The starting design was a 70-residue minibinder directed at a rhodanese domain-containing protein from Alphaproteobacteria.

Target sequence: MDCVWLNSNLHNANVRIFDCSTFLNYTDDHPTKPYDVVSGFSEYKKAHIPNSAFLDLQNSFSKKGSAYSFTLPELTELAVAFQHEGVGNNCHVILYSRNGIQWATRFWWMLYVVGYKKVSILNGGFQEWLNLGLQQRLK

Starting design: QVFDILKNIRRVRLTIYYRDPKGRTYEEVEELPVPKGEPLDEDLIEIFMSFIDVPPFPDGEILRMEIEIQ

Here is the predicted structure of the unmutated complex.
Amino acid sequence: MDCVWLNSNLHNANVRIFDCSTFLNYTDDHPTKPYDVVSGFSEYKKAHIPNSAFLDLQNSFSKKGSAYSFTLPELTELAVAFQHEGVGNNCHVILYSRNGIQWATRFWWMLYVVGYKKVSILNGGFQEWLNLGLQQRLK
Amino acid sequence: QVFDILKNIRRVRLTIYYRDPKGRTYEEVEELPVPKGEPLDEDLIEIFMSFIDVPPFPDGEILRMEIEIQ
């Protein structure tokens, strides 16, 4: 899905847009791994594609108490988490990220396994949106 | 409303062993649900490998990768 198309569809009630960003930051201070997992929510609050919401992978879409980052919860719980964020009603879901396509494709796979198929990934993500000078929401 | 949770899910475990720039070694594990009818072909494996963005630093070294179907 291209940024130009999405910009023409920002007010389409059948389109739902999500920022999927997570950051891995290298560190020496962690006792067992060389990075911290940082939610993309603070960057989302600074600026995002208008009418987009945020999907918080580690904090809202991962199994609590796992020894590993990003462990998927039970699939029924995963579907409920998506519903809670406004995925449903046969809307076309558009996924984007700020720092790599893998954060969007991961959510695409998660939606696939819960049977939600009307999903597209934004080509070039937030970087391409900014490169084209398209409008952003500051909130 | 339009969720149709897939049945007959197998779990695919991906393990990456890697080294950081200071020579310390780590493992990263991902367990991903895959429908039993979905072939683990080259395209799907490439998608899964893209999820594992380690090492998250340019001078890291991948030592070994393991794929286990559960």

Below, target residues are always labelled as such, and all others belong to the binder. Near the N-terminus, Phe3 sat in a largely hydrophobic pocket formed by target Ala79, Phe82, Gln83, Val87, Val114 and Tyr116, while the backbone of residues 4 to 6 hydrogen-bonded to that of target Val113 and Val114. Pro35 on the second strand and Leu44, Phe48 and Phe51 on the helix surrounded target Trp109. Tyr18, Lys22, Tyr26 and Phe57 met the stretch from target Tyr26 to Tyr35.

All structures and binding outcomes here came from computation, not experiment. Each candidate was built from, and compared with, the reference, which was initially the starting design and was replaced only by a candidate that ranked better.

Phe3Trp + Tyr26Leu + Phe48Ile ranked worse than the reference. Trp3 still occupied the pocket, but the backbone bonds from Asp4 and Leu6 disappeared. Leu26 no longer reached target Thr32 and Lys33, and Ile48 fell away from target Trp109. Replacing these two rings with smaller side chains probably left target surface uncovered.

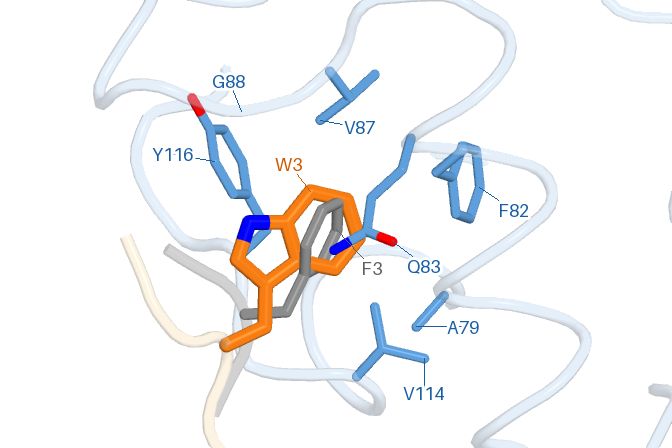
Phe3Trp is shown with target Phe82, Val87, Val114 and Tyr116, with the old side chain gray, the new one orange and target residues blue. In every panel, a dashed line is a polar contact in that particular model; a bond that most other predictions lack is treated as absent in the text.

Tyr18His + Leu44Ala + Phe57Leu was predicted to bind worse. The binder shifted, so that Ala44 lay against target Trp108 and Tyr112, whereas Leu44 had met target Trp109. His18 kept its contact with target Pro34, but Leu57 only grazed the target, and Phe3 lost part of its pocket. The movement obscured each substitution's role.

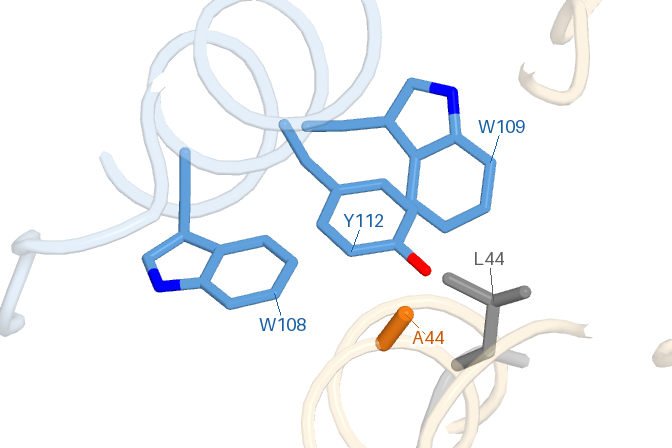
Leu44Ala is shown with target Trp108, Trp109 and Tyr112, the old binder being laid onto the new pose.

Phe3Trp + Phe57Glu ranked worse. Glu57 gave up the ring's contacts with target Tyr26 and Pro34, surfaces that offer a carboxylate little. Trp3 touched the same residues as phenylalanine, but the backbone bonds to target Val114 were lost. Both tryptophan candidates had shed bonds here, suggesting that the larger ring displaced the adjoining chain.

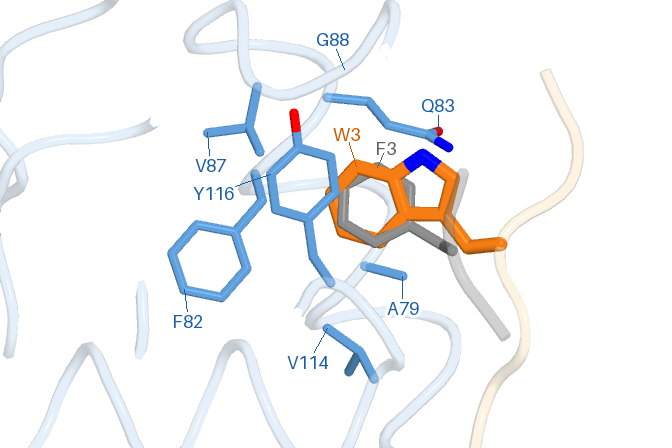
Phe3Trp is shown among target Ala79, Phe82, Gln83, Val114 and Tyr116.

With Tyr18Val + Glu30Trp, the design was predicted to bind worse. Val18 did not reach target Pro34 as tyrosine had. Trp30 rested against target Phe70 and Arg106, but could not reproduce the salt bridge from Glu30 to that arginine. The added aromatic contact apparently did not offset the losses.

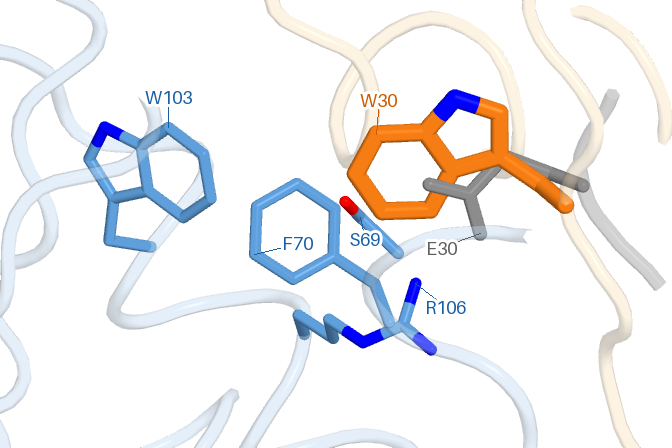
Glu30Trp is shown with target Phe70, Trp103 and Arg106.

Lys22Arg + Ile47Phe ranked better and became the reference. Arg22 preserved the salt bridge to target Asp28. Ile47 had made no consistent contact, whereas Phe47 reached from the helix to target Thr105, Trp108 and Trp109. A broad ring suits this tryptophan-rich surface and was the likelier source of the gain, although it was not tested alone.

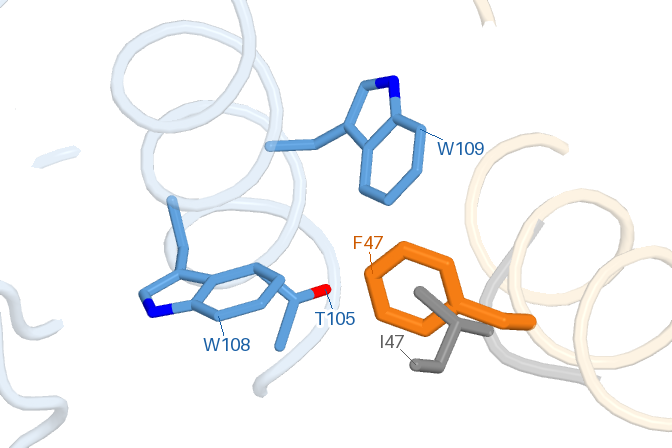
Ile47Phe is shown with target Thr105, Trp108 and Trp109.

Pro35Met + Phe48Tyr was predicted to bind far worse. Tyr48 stayed against target Trp109, but Met35 lost the proline's contacts with target Trp109 and Tyr112. Hydrogen bonds from the Pro33 backbone to target Trp109 and from Glu38 to target Tyr112 also vanished. The rigid proline ring may have both fitted these aromatics and positioned its neighbours.

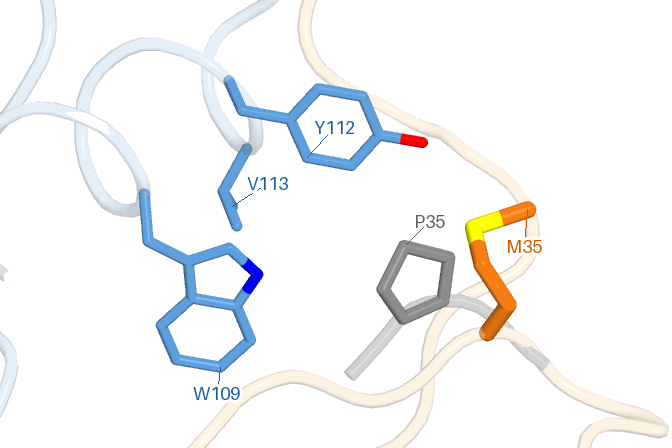
Pro35Met is shown with target Trp109, Tyr112 and Val113.

Val2Pro + Pro56Leu + Pro58Asp ranked about the same, and the reference was retained. Pro2 only brushed the region where valine had met target Gly88, Asn90 and Tyr116. Leu56 added a contact with target Tyr26, Phe57 lost target Pro34, and position 58 remained unengaged. Small gains and losses may have cancelled.

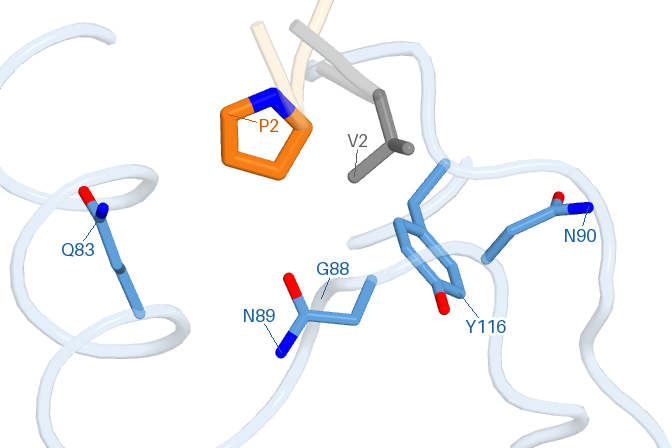
Val2Pro is shown with target Gln83, Gly88, Asn89, Asn90 and Tyr116.

Asp20Ser + Pro55Met + Phe57Gln was predicted to bind better and was carried forward. Pro55 had scarcely met the target, but the longer, flexible Met55 reached target Tyr35 and Phe70. Gln57 kept the contacts with target Tyr26 and Pro34, and its position gained a hydrogen bond to the backbone of target Thr27. Ser20 made no contact. The additions at 55 and 57 plausibly outweighed the loss of a salt bridge between Arg24 and target Asp28.

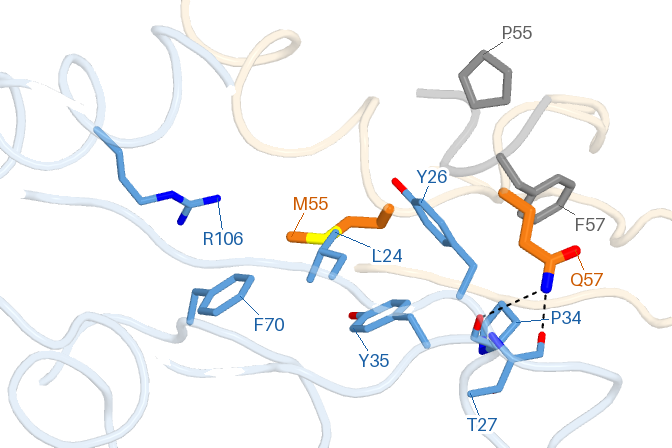
Phe57Gln and Pro55Met are shown with target Tyr26, Thr27, Pro34, Tyr35 and Phe70.

Asp4Pro + Leu6Pro + Arg11Thr ranked better and replaced the reference. Pro4 settled against target Gly115, Gln1 gained a backbone hydrogen bond to target Gln83, and Ile9 regained contact with target Leu75. However, Pro6 made only glancing contact, the backbone bonds from residues 4 to 6 were gone, and Thr11, like the arginine, stayed off the target. The contacts did not readily explain the gain; the prolines may have stiffened the loop in a favorable shape.

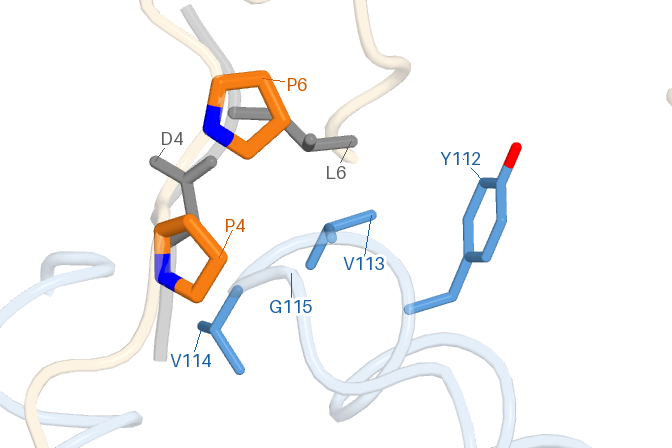
Leu6Pro and Asp4Pro are shown with target Tyr112, Val113, Val114 and Gly115.

Ile9Leu + Glu28Gln + Met55Leu, although chemically conservative, was predicted to bind worse. Leu9 loosened its contact with target Leu75, and Gln28 traded a hydrogen bond to target Tyr35 for one to the backbone of target Ser69. Leu55 kept target Tyr35 but lost target Phe70, perhaps because it lacked methionine's reach.

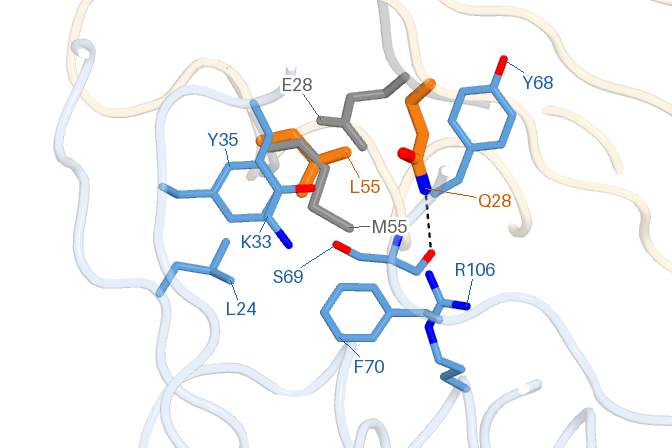
Met55Leu and Glu28Gln are shown with target Tyr35, Tyr68, Ser69 and Phe70.

Pro6Thr + Gln57Leu ranked far worse. Thr6 formed a hydrogen bond to the backbone of target Val113, but Pro4 parted from target Gly115 and Ile5 from target Val114. Leu57 lay against target Tyr26 and Pro34 without the bond to target Thr27, having no polar side-chain group. Either a looser N-terminal loop or the missing amide could have been responsible.

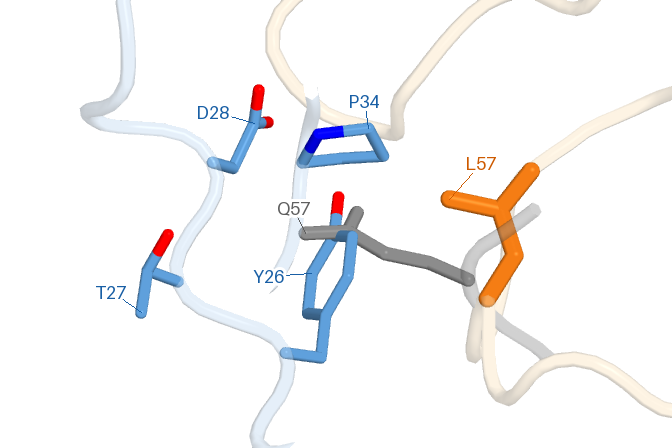
Gln57Leu is shown with target Tyr26, Thr27, Asp28 and Pro34.

Pro35Ala + Phe47Ile was predicted to bind far worse. Ala35 lost the contacts with target Trp109, Tyr112 and Val113, and Ile47 touched target Thr105 and Trp108 but not Trp109. As with methionine at 35, the Pro33 backbone bond to target Trp109 disappeared. That both a longer and a shorter side chain had this effect pointed to the proline's shape.

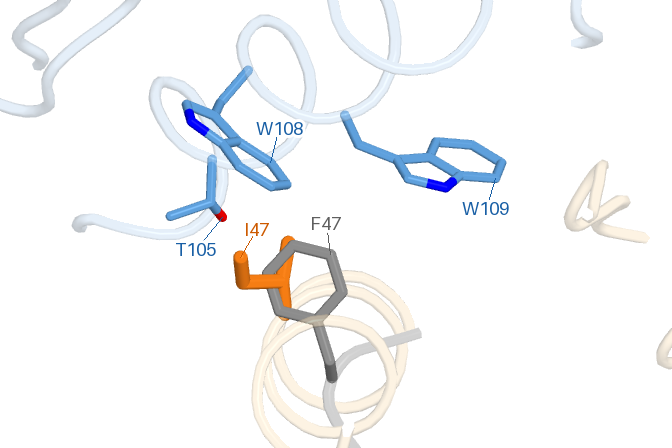
Phe47Ile is shown with target Thr105, Trp108 and Trp109.

Glu38Val + Phe48His + Pro56Leu ranked far worse. Val38 still touched target Tyr112 but could not hydrogen-bond to it, and no longer met target Trp109. His48 kept a more polar ring against that tryptophan, while Phe51 lost its contact with target Thr105 and its backbone bond to target Arg106. Leu56, like the proline, only skimmed target Tyr26, so the cost probably arose around target Trp109.

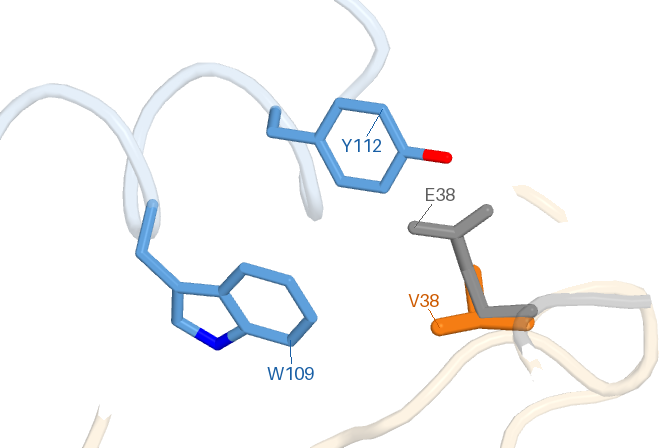
Glu38Val is shown with target Trp109 and Tyr112.

For Ile5Gln + Arg22Tyr + Glu30Arg, the prediction was far worse binding. Polar Gln5 withdrew from the patch of target Leu75, Thr76 and Val114 that isoleucine had covered. Tyr22 touched target Asp28 but had no charge to pair with it. Arg30 hydrogen-bonded to target Tyr35 instead of bridging to target Arg106, whose charge it now shared. Any of these mismatches could have contributed.

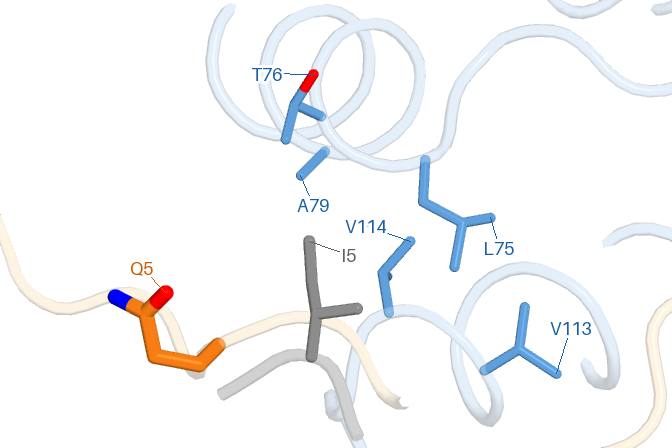
Ile5Gln is shown with target Leu75, Thr76, Ala79 and Val114.

Phe51Met + Pro58Asn ranked far worse. Met51 still met target Thr105, Arg106 and Trp109, but without a flat ring and without the backbone bond to the arginine. Asn58 lost the contact that Pro58 had by then formed with target Tyr26. Nearby, Met55 left target Phe70 and Gln57 left target Tyr26 and Thr27, suggesting that the loop had rearranged.

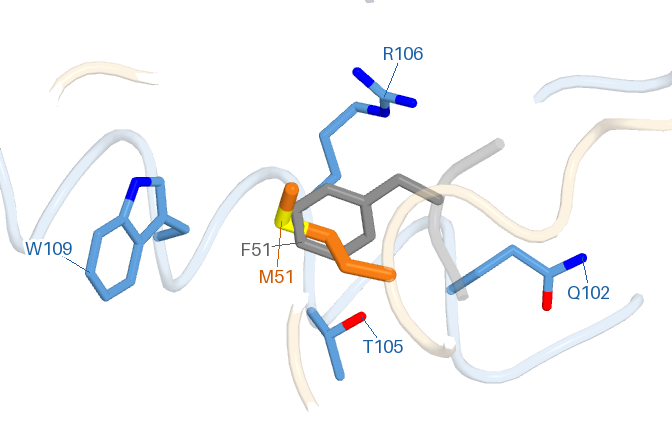
Phe51Met is shown with target Gln102, Thr105, Arg106 and Trp109.

Val2Pro + Pro58Asn was predicted to bind worse. Position 2 only brushed target Gln83, before and after. Asn58 again lost target Tyr26, along with the Met55 contact to target Phe70 and the Gln57 bond to target Thr27. This recurrence suggested that Pro58 had come to support the loop once Met55 and Gln57 were present, and the milder penalty hinted that Phe51Met had carried its own cost.

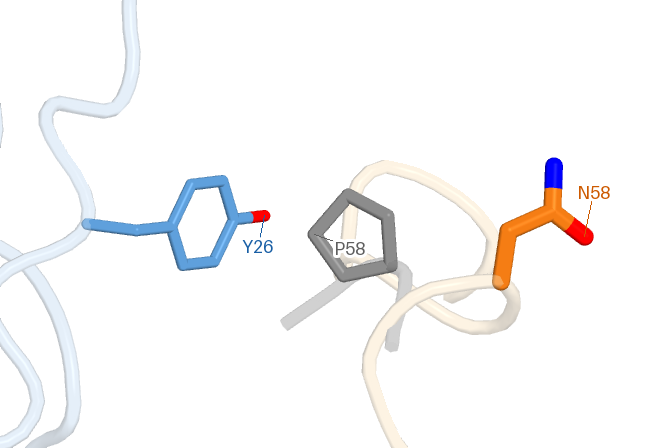
Pro58Asn is shown with target Tyr26.

Phe3Met + Arg24Leu + Val54Asn ranked far worse. Met3 stayed in the pocket but lost target Gln83, and Leu24 gave up only marginal contacts. Val54 had lain against target Trp103 and bonded through its backbone to target Tyr26; Asn54 did neither and met target Gln102 instead. Phe51 and Met55 also lost contacts, so the polar residue may have unsettled this region.

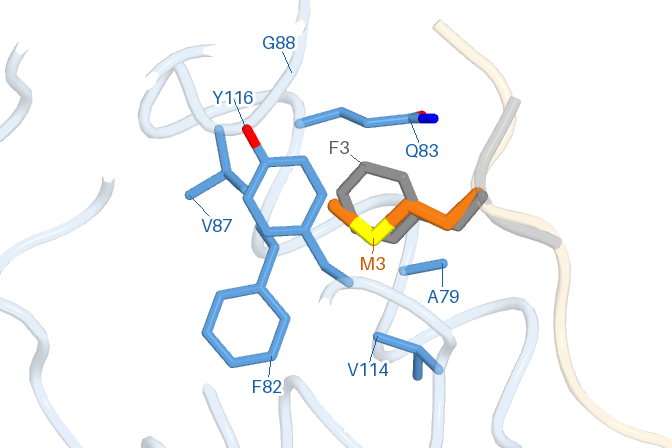
Phe3Met is shown with target Ala79, Phe82, Gln83, Val87 and Tyr116.

The best design overall carried Asp4Pro + Leu6Pro + Arg11Thr + Asp20Ser + Lys22Arg + Ile47Phe + Pro55Met + Phe57Gln. It ranked far better than the starting design, and its interface was predicted with confidence.

Final design: QVFPIPKNIRTVRLTIYYRSPRGRTYEEVEELPVPKGEPLDEDLIEFFMSFIDVMPQPDGEILRMEIEIQ

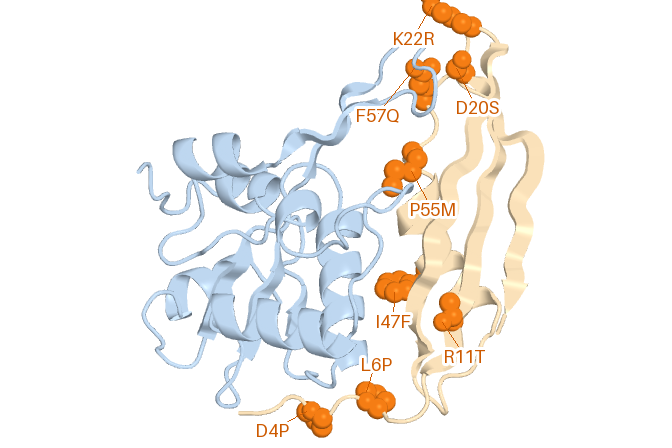
The whole final complex is shown with the target pale blue, the binder pale orange and the side chains that differ from the start as orange spheres.

Because substitutions were always combined, preferences at single positions remained inferences. The predictions favored close coverage of target Trp109 and its neighbours by Pro35, Leu44 and phenylalanines at 47, 48 and 51, with Glu38 hydrogen-bonding to target Tyr112. At the N-terminus, they favored phenylalanine over tryptophan or methionine in the pocket at position 3, hydrophobic Ile5 and Ile9 against target Leu75, and prolines at 4 and 6.

Elsewhere, they favored tyrosines at 18 and 26 against target Pro34, Val54 against target Trp103, a long nonpolar side chain at 55 spanning target Tyr35 and Phe70, and a neutral amide at 57 beside the backbone of target Thr27, followed by Pro58. Complementary charges were preferred, positive at 22 for target Asp28 and negative at 30 for target Arg106. The changes to avoid, on these predictions, were replacing Pro35, shrinking or adding polarity to the rings around target Trp109, putting polar residues at 5 or 54, and removing the charges at 22 and 30.